# Side-chain preferences at the surface of Immunity protein 22

A tyrosine in a loop of Immunity protein 22 offers a binder both an aromatic ring to rest against and a partner for hydrogen bonding. Around it lie small hydrophobic residues and several acidic side chains. A 63-residue minibinder covers this site with its second helix and two strands joined by a loop.

Target sequence: MEKEGAVSLWVGNVQSSEELDRLLTVSYTDEGYFIPSIFAKHFGIRRYDDAVREAEYYEEASNNLNQLLEGFSYDDEIVLRFTALLQEGLTDDFNAVVLLYNFMYTEELLEATIQSNYFRFLGAVEYQ

Starting binder sequence: MDIEEMVREGLAEMKDPTPSRQRRFRKRLAQKVADVERSGRRFGAALRFFPNGYPYWEIWAVR

All structures and changes in binding described here are computational predictions rather than experimental observations. Each variant carries one substitution in the binder and is compared with the baseline, the best design up to that point.

## The helix face and the paired strands

The first variant changes Arg24 to Pro in the binder's second helix. The arginine forms a salt bridge with target Glu56, hydrogen-bonds to Tyr58 and the Glu70 backbone, and lies against Gly71 and Phe72. The variant is predicted to bind more weakly, and no reliable bound structure emerges. Proline cannot supply these polar contacts and probably distorts the helix too.

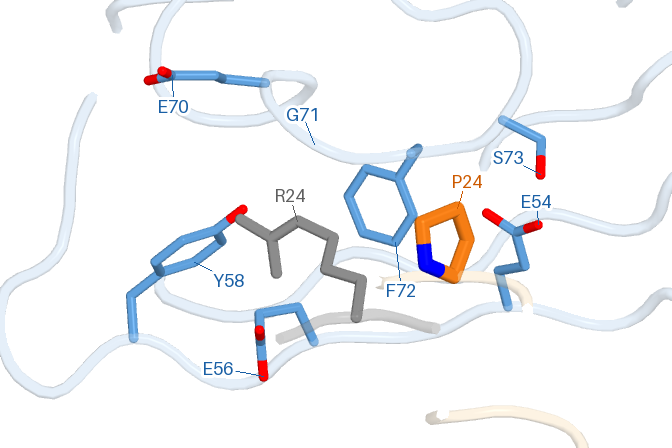
Arg24 to Pro, with the old side chain in gray, the new one in orange and target residues, including Glu56, Tyr58 and Glu70, in blue. The close-ups each come from a single predicted structure, whose polar contacts are dashed; some don't hold up in repeat predictions, and the text doesn't count them.

On the second strand, Tyr56 to Arg replaces a ring that covers target Ala51 and Val52. This variant ranks lower. Its placement is uncertain, but a flexible, charged side chain plausibly suits this nonpolar patch less well.

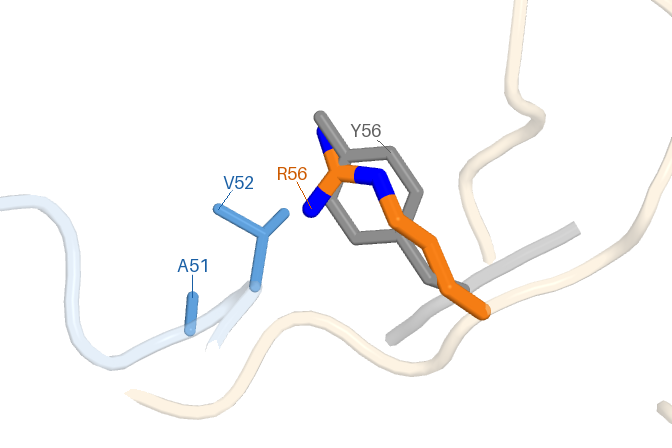
Tyr56 to Arg beside target Ala51 and Val52.

Phe50 to Trp enlarges a first-strand ring seated among target Val52, Ser73, Tyr74, Tyr101 and Tyr127. Predicted affinity is essentially unchanged, and phenylalanine stays. Tryptophan reaches the same residues, suggesting that the pocket accepts either ring, although binder Asn52 loses a hydrogen bond to Tyr74.

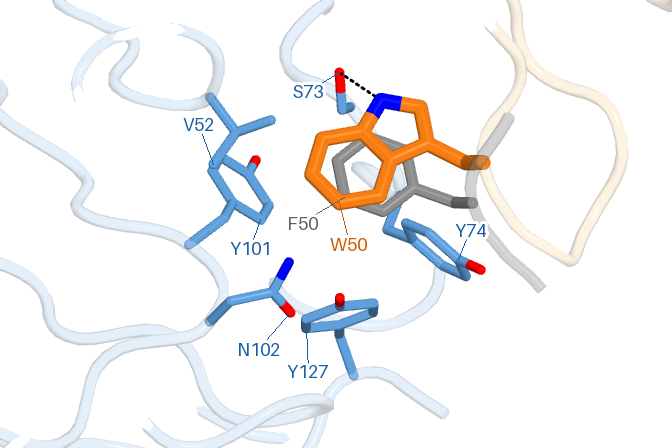
Phe50 to Trp among target Val52, Tyr74, Tyr101 and Tyr127.

Near the end of the second strand, Ala61 to Pro alters a residue touching target Tyr28. The variant is predicted to bind more tightly and becomes the baseline. Proline meets the same tyrosine while a few contacts elsewhere disappear, so the contacts alone do not explain the gain. Its ring may steady the backbone in a useful shape.

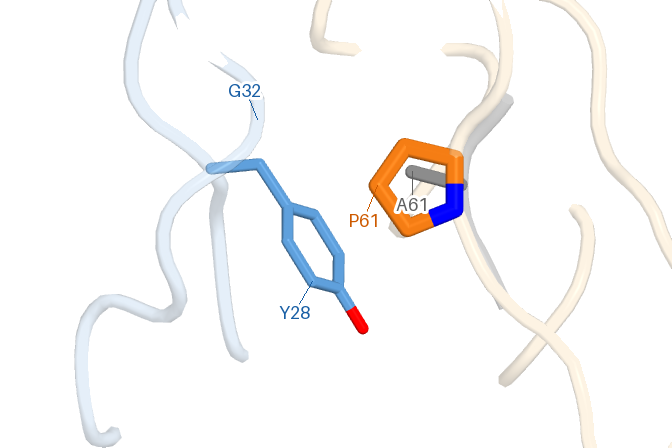
Ala61 to Pro near target Tyr28 and Gly32.

Lys32 to Trp removes a helix residue that pairs with target Asp50, hydrogen-bonds to its backbone and touches Ala51, while sitting near the like-charged Arg53. The substitution is expected to hurt, and the binder cannot be placed with confidence. A bulky, neutral ring is probably a poor match for this polar spot.

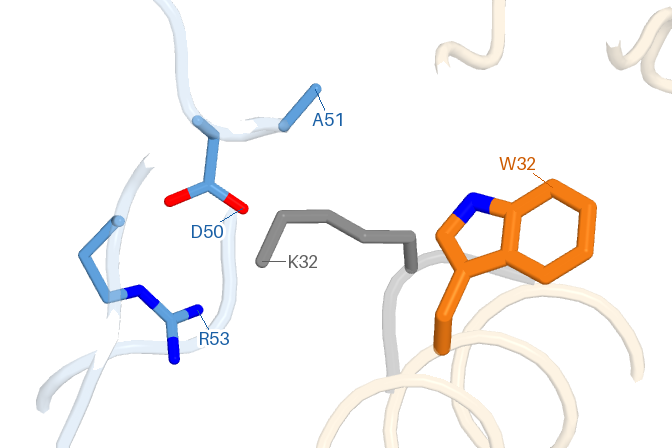
Lys32 to Trp with target Asp50, Ala51 and Arg53.

Arg24 to Trp puts a large aromatic group at the position linking target Glu56, Tyr58 and the Glu70 backbone. Predicted affinity decreases sharply, with no dependable model of the complex. Bulk apparently cannot stand in for arginine's charge and hydrogen-bond donors.

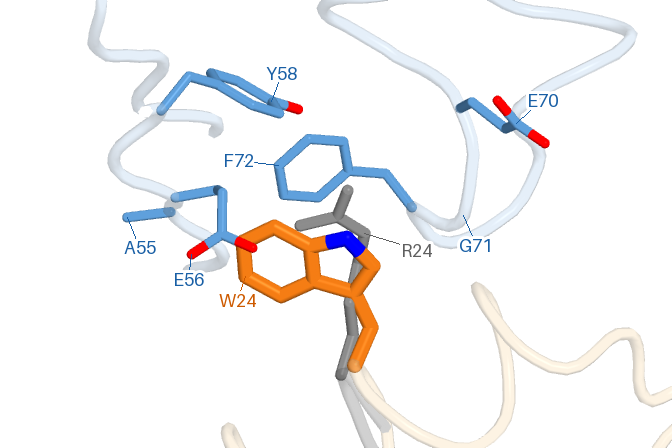
Arg24 to Trp near target Glu56, Tyr58 and Phe72.

Phe50 to Lys exchanges the ring in the target's tyrosine-lined pocket for a charged chain. The variant scores far below the baseline, and its bound arrangement is unresolved. Since tryptophan is tolerated here, the likely costs are lost aromatic packing and the partial burial of a charge.

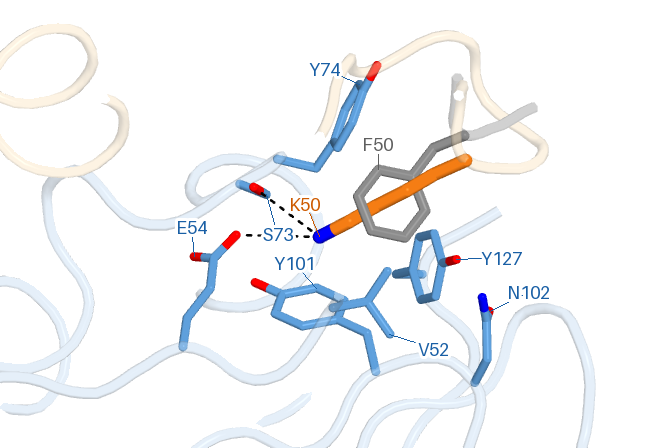
Phe50 to Lys among target Val52, Tyr74, Tyr101 and Tyr127.

Arg38 to Met changes a helix residue that only grazes target Thr25 and Val26. It ranks lower. Methionine finds no lasting partner, although binder Lys32 and Arg41 gain hydrogen bonds to the target backbone. The contacts offer no clear cause; losing a positive charge near an acidic target may contribute.

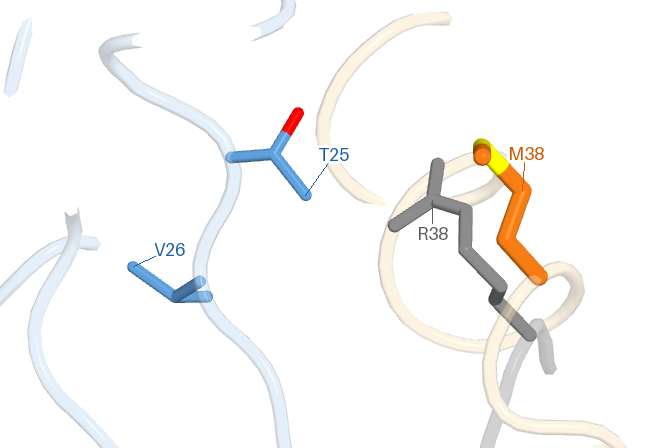
Arg38 to Met beside target Thr25 and Val26.

Tyr56 to Arg recurs, now in the Pro61 background, again removing the ring from target Ala51 and Val52. Binding is predicted to be weaker, and the complex is again poorly defined. The agreement across two backgrounds supports a need for nonpolar contact here.

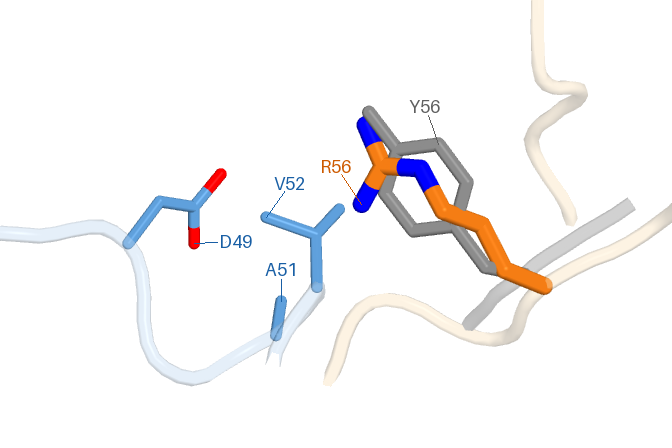
Tyr56 to Arg with target Asp49, Ala51 and Val52.

## The Tyr74 loop and the segment around target Tyr28

Tyr54 to Asp shortens a second-strand residue that touches target Ser73 in the starting design but has no stable partner in the baseline. Predicted affinity increases greatly, and the substitution is carried forward. Aspartate hydrogen-bonds to the backbone of target Tyr74, while binder Lys32 and Glu58 gain contacts with target Arg53 and Ala51, respectively. Either the new bond or a better fit without the bulky ring could be responsible.

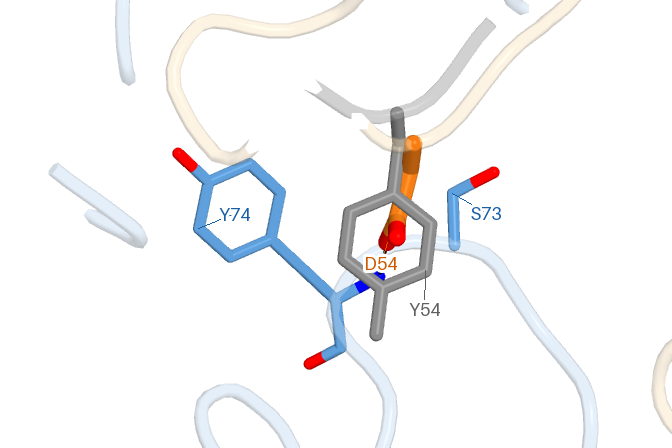
Tyr54 to Asp beside target Ser73 and Tyr74.

In the loop after the helix, Arg41 to His replaces a residue hydrogen-bonded to the backbone of target Asp30. The variant scores above the baseline and takes its place. Histidine bonds to the Thr29 backbone and rests against Asp30, while binder Ser39 gains packing and a hydrogen bond with target Tyr28. The shorter side chain may let the end of the helix settle closer.

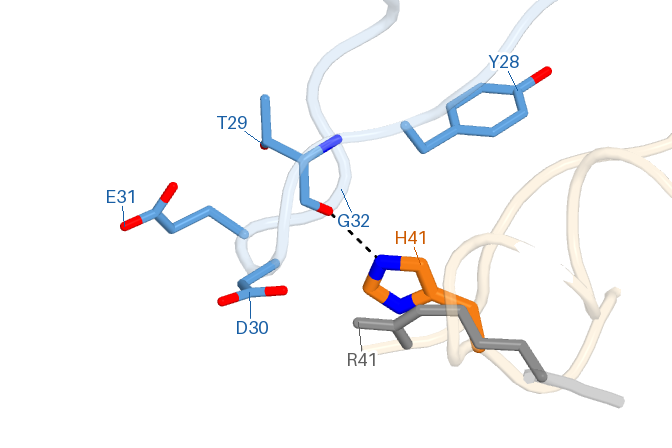
Arg41 to His along target Tyr28, Thr29 and Asp30.

Asp35 to Leu removes a helix carboxylate that touches target Thr25 and Val26 and hydrogen-bonds to the Val26 backbone, despite lying near the acidic Asp50. The variant is predicted to bind much more weakly. Leucine touches only Thr25, and binder Val36 and Ser39 each lose a contact with target Tyr28. The backbone bond seems to be worth more than relief from charge repulsion.

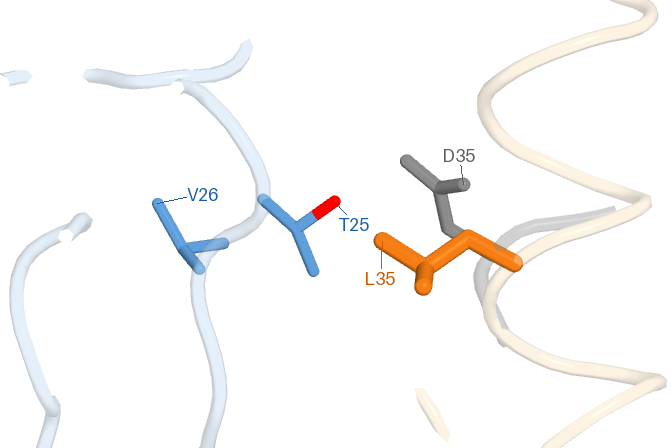
Asp35 to Leu near target Thr25 and Val26, with the old binder superimposed on the new pose.

His41 to Val places a branched, nonpolar residue where histidine engages target Thr29 and Asp30. Predicted affinity decreases. Valine leans on target Tyr28 instead, and the bond to Thr29 is gone. Taken with the arginine comparison, this suggests a preference for a compact side chain that can hydrogen-bond.

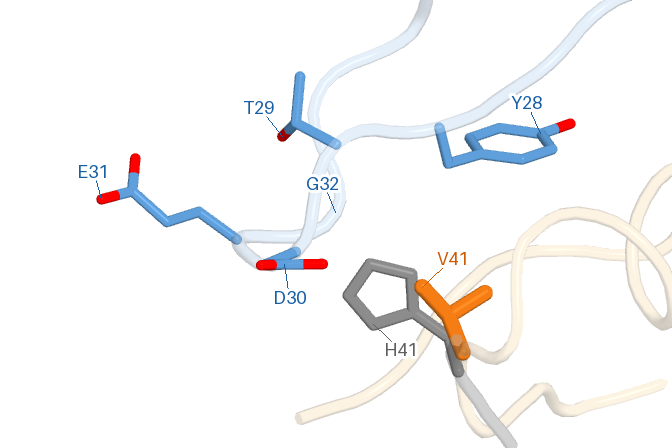
His41 to Val along target Tyr28, Thr29 and Asp30.

## The acidic patch and the edges of the site

Ser20 to Lys lengthens a helix residue that has no persistent target contact in the baseline. The substitution is expected to help and is retained. Lysine forms a salt bridge with target Glu70, and because no other contact changes, that pairing is the likely source of the gain.

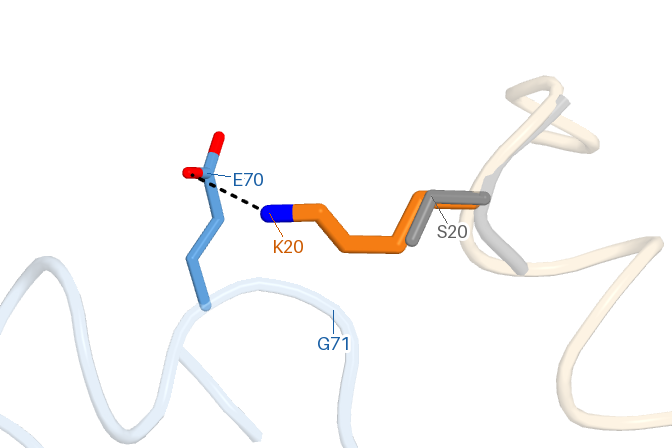
Ser20 to Lys beside target Glu70 and Gly71.

Pro61 to Val replaces a ring that now lies against both Tyr28 and Gly32 of the target. The variant ranks lower. Valine keeps only the Tyr28 contact, and binder Ser39 loses its hydrogen bond to that residue's backbone. New contacts from binder His41 apparently do not make up for proline's fit.

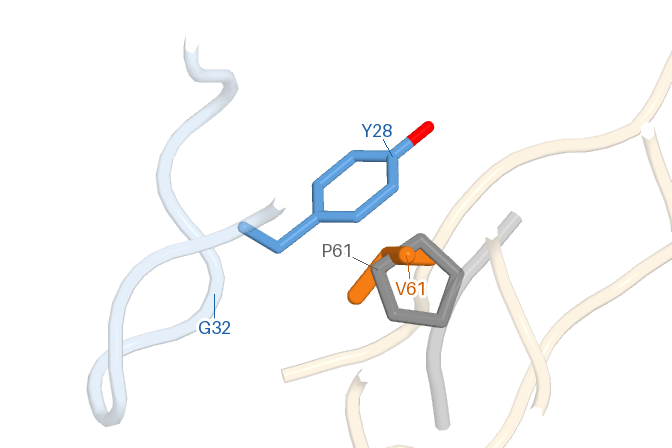
Pro61 to Val near target Tyr28 and Gly32.

Arg24 to Asp reverses the charge of the residue bonded to target Glu56, Tyr58 and Glu70. It scores far below the baseline. Aspartate loses those bonds and faces the like charge of Glu56. Binder Arg23 also loses its salt bridge to that glutamate, while binder Lys20 turns toward it from Glu70. All three replacements at this position point to the importance of arginine's polar network.

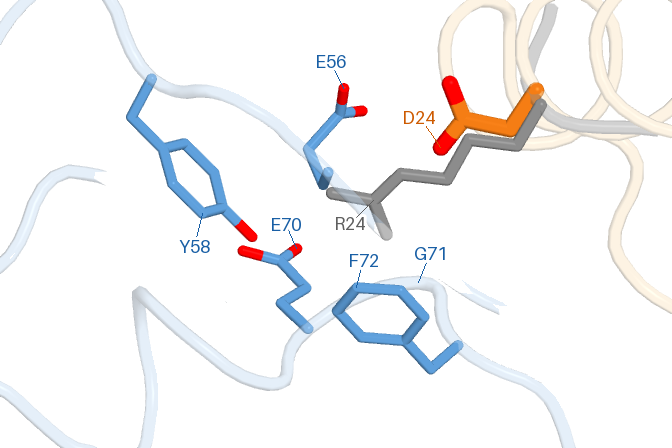
Arg24 to Asp with target Glu56, Tyr58 and Glu70.

Asp35 to Tyr introduces a large polar ring where aspartate bonds to the backbone of target Val26. Predicted affinity decreases steeply. Tyrosine touches and hydrogen-bonds to Thr25 instead, while binder Lys27, Lys32 and Ser39 lose polar contacts. Leucine and tyrosine both forfeit the Val26 bond, which may hold this part of the helix in register.

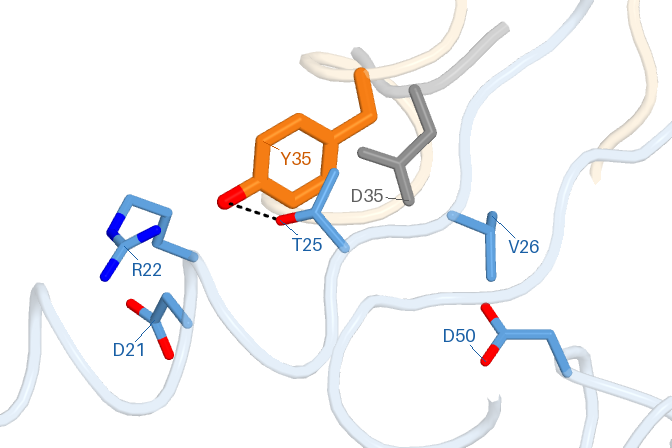
Asp35 to Tyr near target Thr25, Val26 and Asp50.

Asp54 to Val removes the side chain that hydrogen-bonds to the backbone of target Tyr74. The variant ranks about level with the baseline, so aspartate remains. Valine rests against target Ser73, and binder Asn52 gains a bond to that serine's backbone. The earlier gain at position 54 therefore probably owes more to replacing tyrosine with something smaller than to aspartate's particular bond.

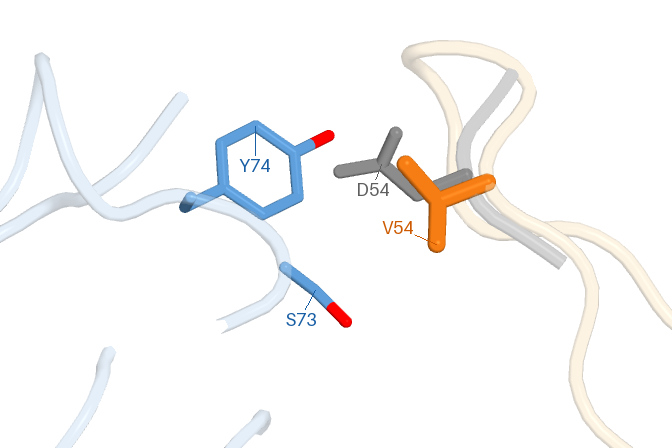
Asp54 to Val beside target Ser73 and Tyr74.

Pro61 to His sets a larger, polar ring at the contact with target Tyr28 and Gly32. The substitution is expected to hurt considerably. Histidine touches only Gly32, and binder Val36 and Ser39 each lose a contact with Tyr28. Proline ranks above alanine, valine and histidine, possibly because its compact, rigid shape supports the packing around this tyrosine.

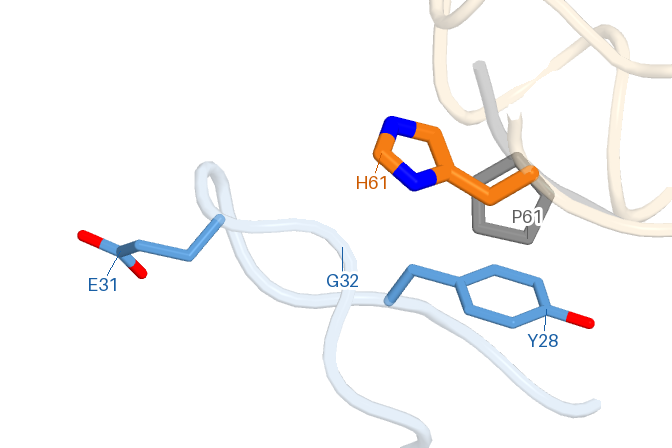
Pro61 to His near target Tyr28, Glu31 and Gly32.

## The interface as a whole

The best design combines Ser20 to Lys, Arg41 to His, Tyr54 to Asp and Ala61 to Pro. It ranks far higher than the starting design, and its interface is modelled with confidence.

Final binder sequence: MDIEEMVREGLAEMKDPTPKRQRRFRKRLAQKVADVERSGHRFGAALRFFPNGDPYWEIWPVR

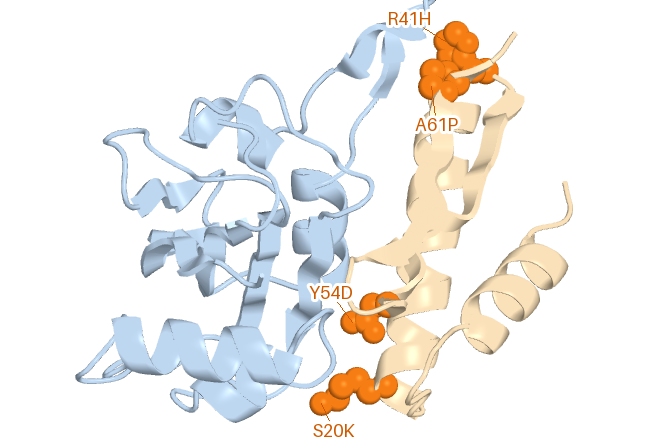
The final complex, with the target in pale blue, the binder in pale orange and the side chains that differ from the start as orange spheres.

The predictions favor a positively charged helix face against the target's acidic residues. Binder Arg24 is central, joining target Glu56, Tyr58 and the Glu70 backbone, with lysines at positions 20 and 32 reaching target Glu70 and Asp50. On the strands, they favor phenylalanine or tryptophan at binder position 50 for the tyrosine-lined pocket, tyrosine at 56 over target Ala51 and Val52, and a smaller residue such as aspartate or valine at 54.

Along the target segment from Val26 to Gly32, the preference is for close fit and hydrogen bonds to the backbone. Binder Asp35, Ser39 and His41 supply those bonds, while Pro61 sits against target Tyr28.

The largest predicted penalties come from tryptophan or aspartate at binder position 24, lysine at 50, leucine or tyrosine at 35, and histidine at 61. Apparent flaws also call for caution: binder Asp35 lies near a like charge and Arg38 hardly reaches the target, yet each is favored over the replacements tried.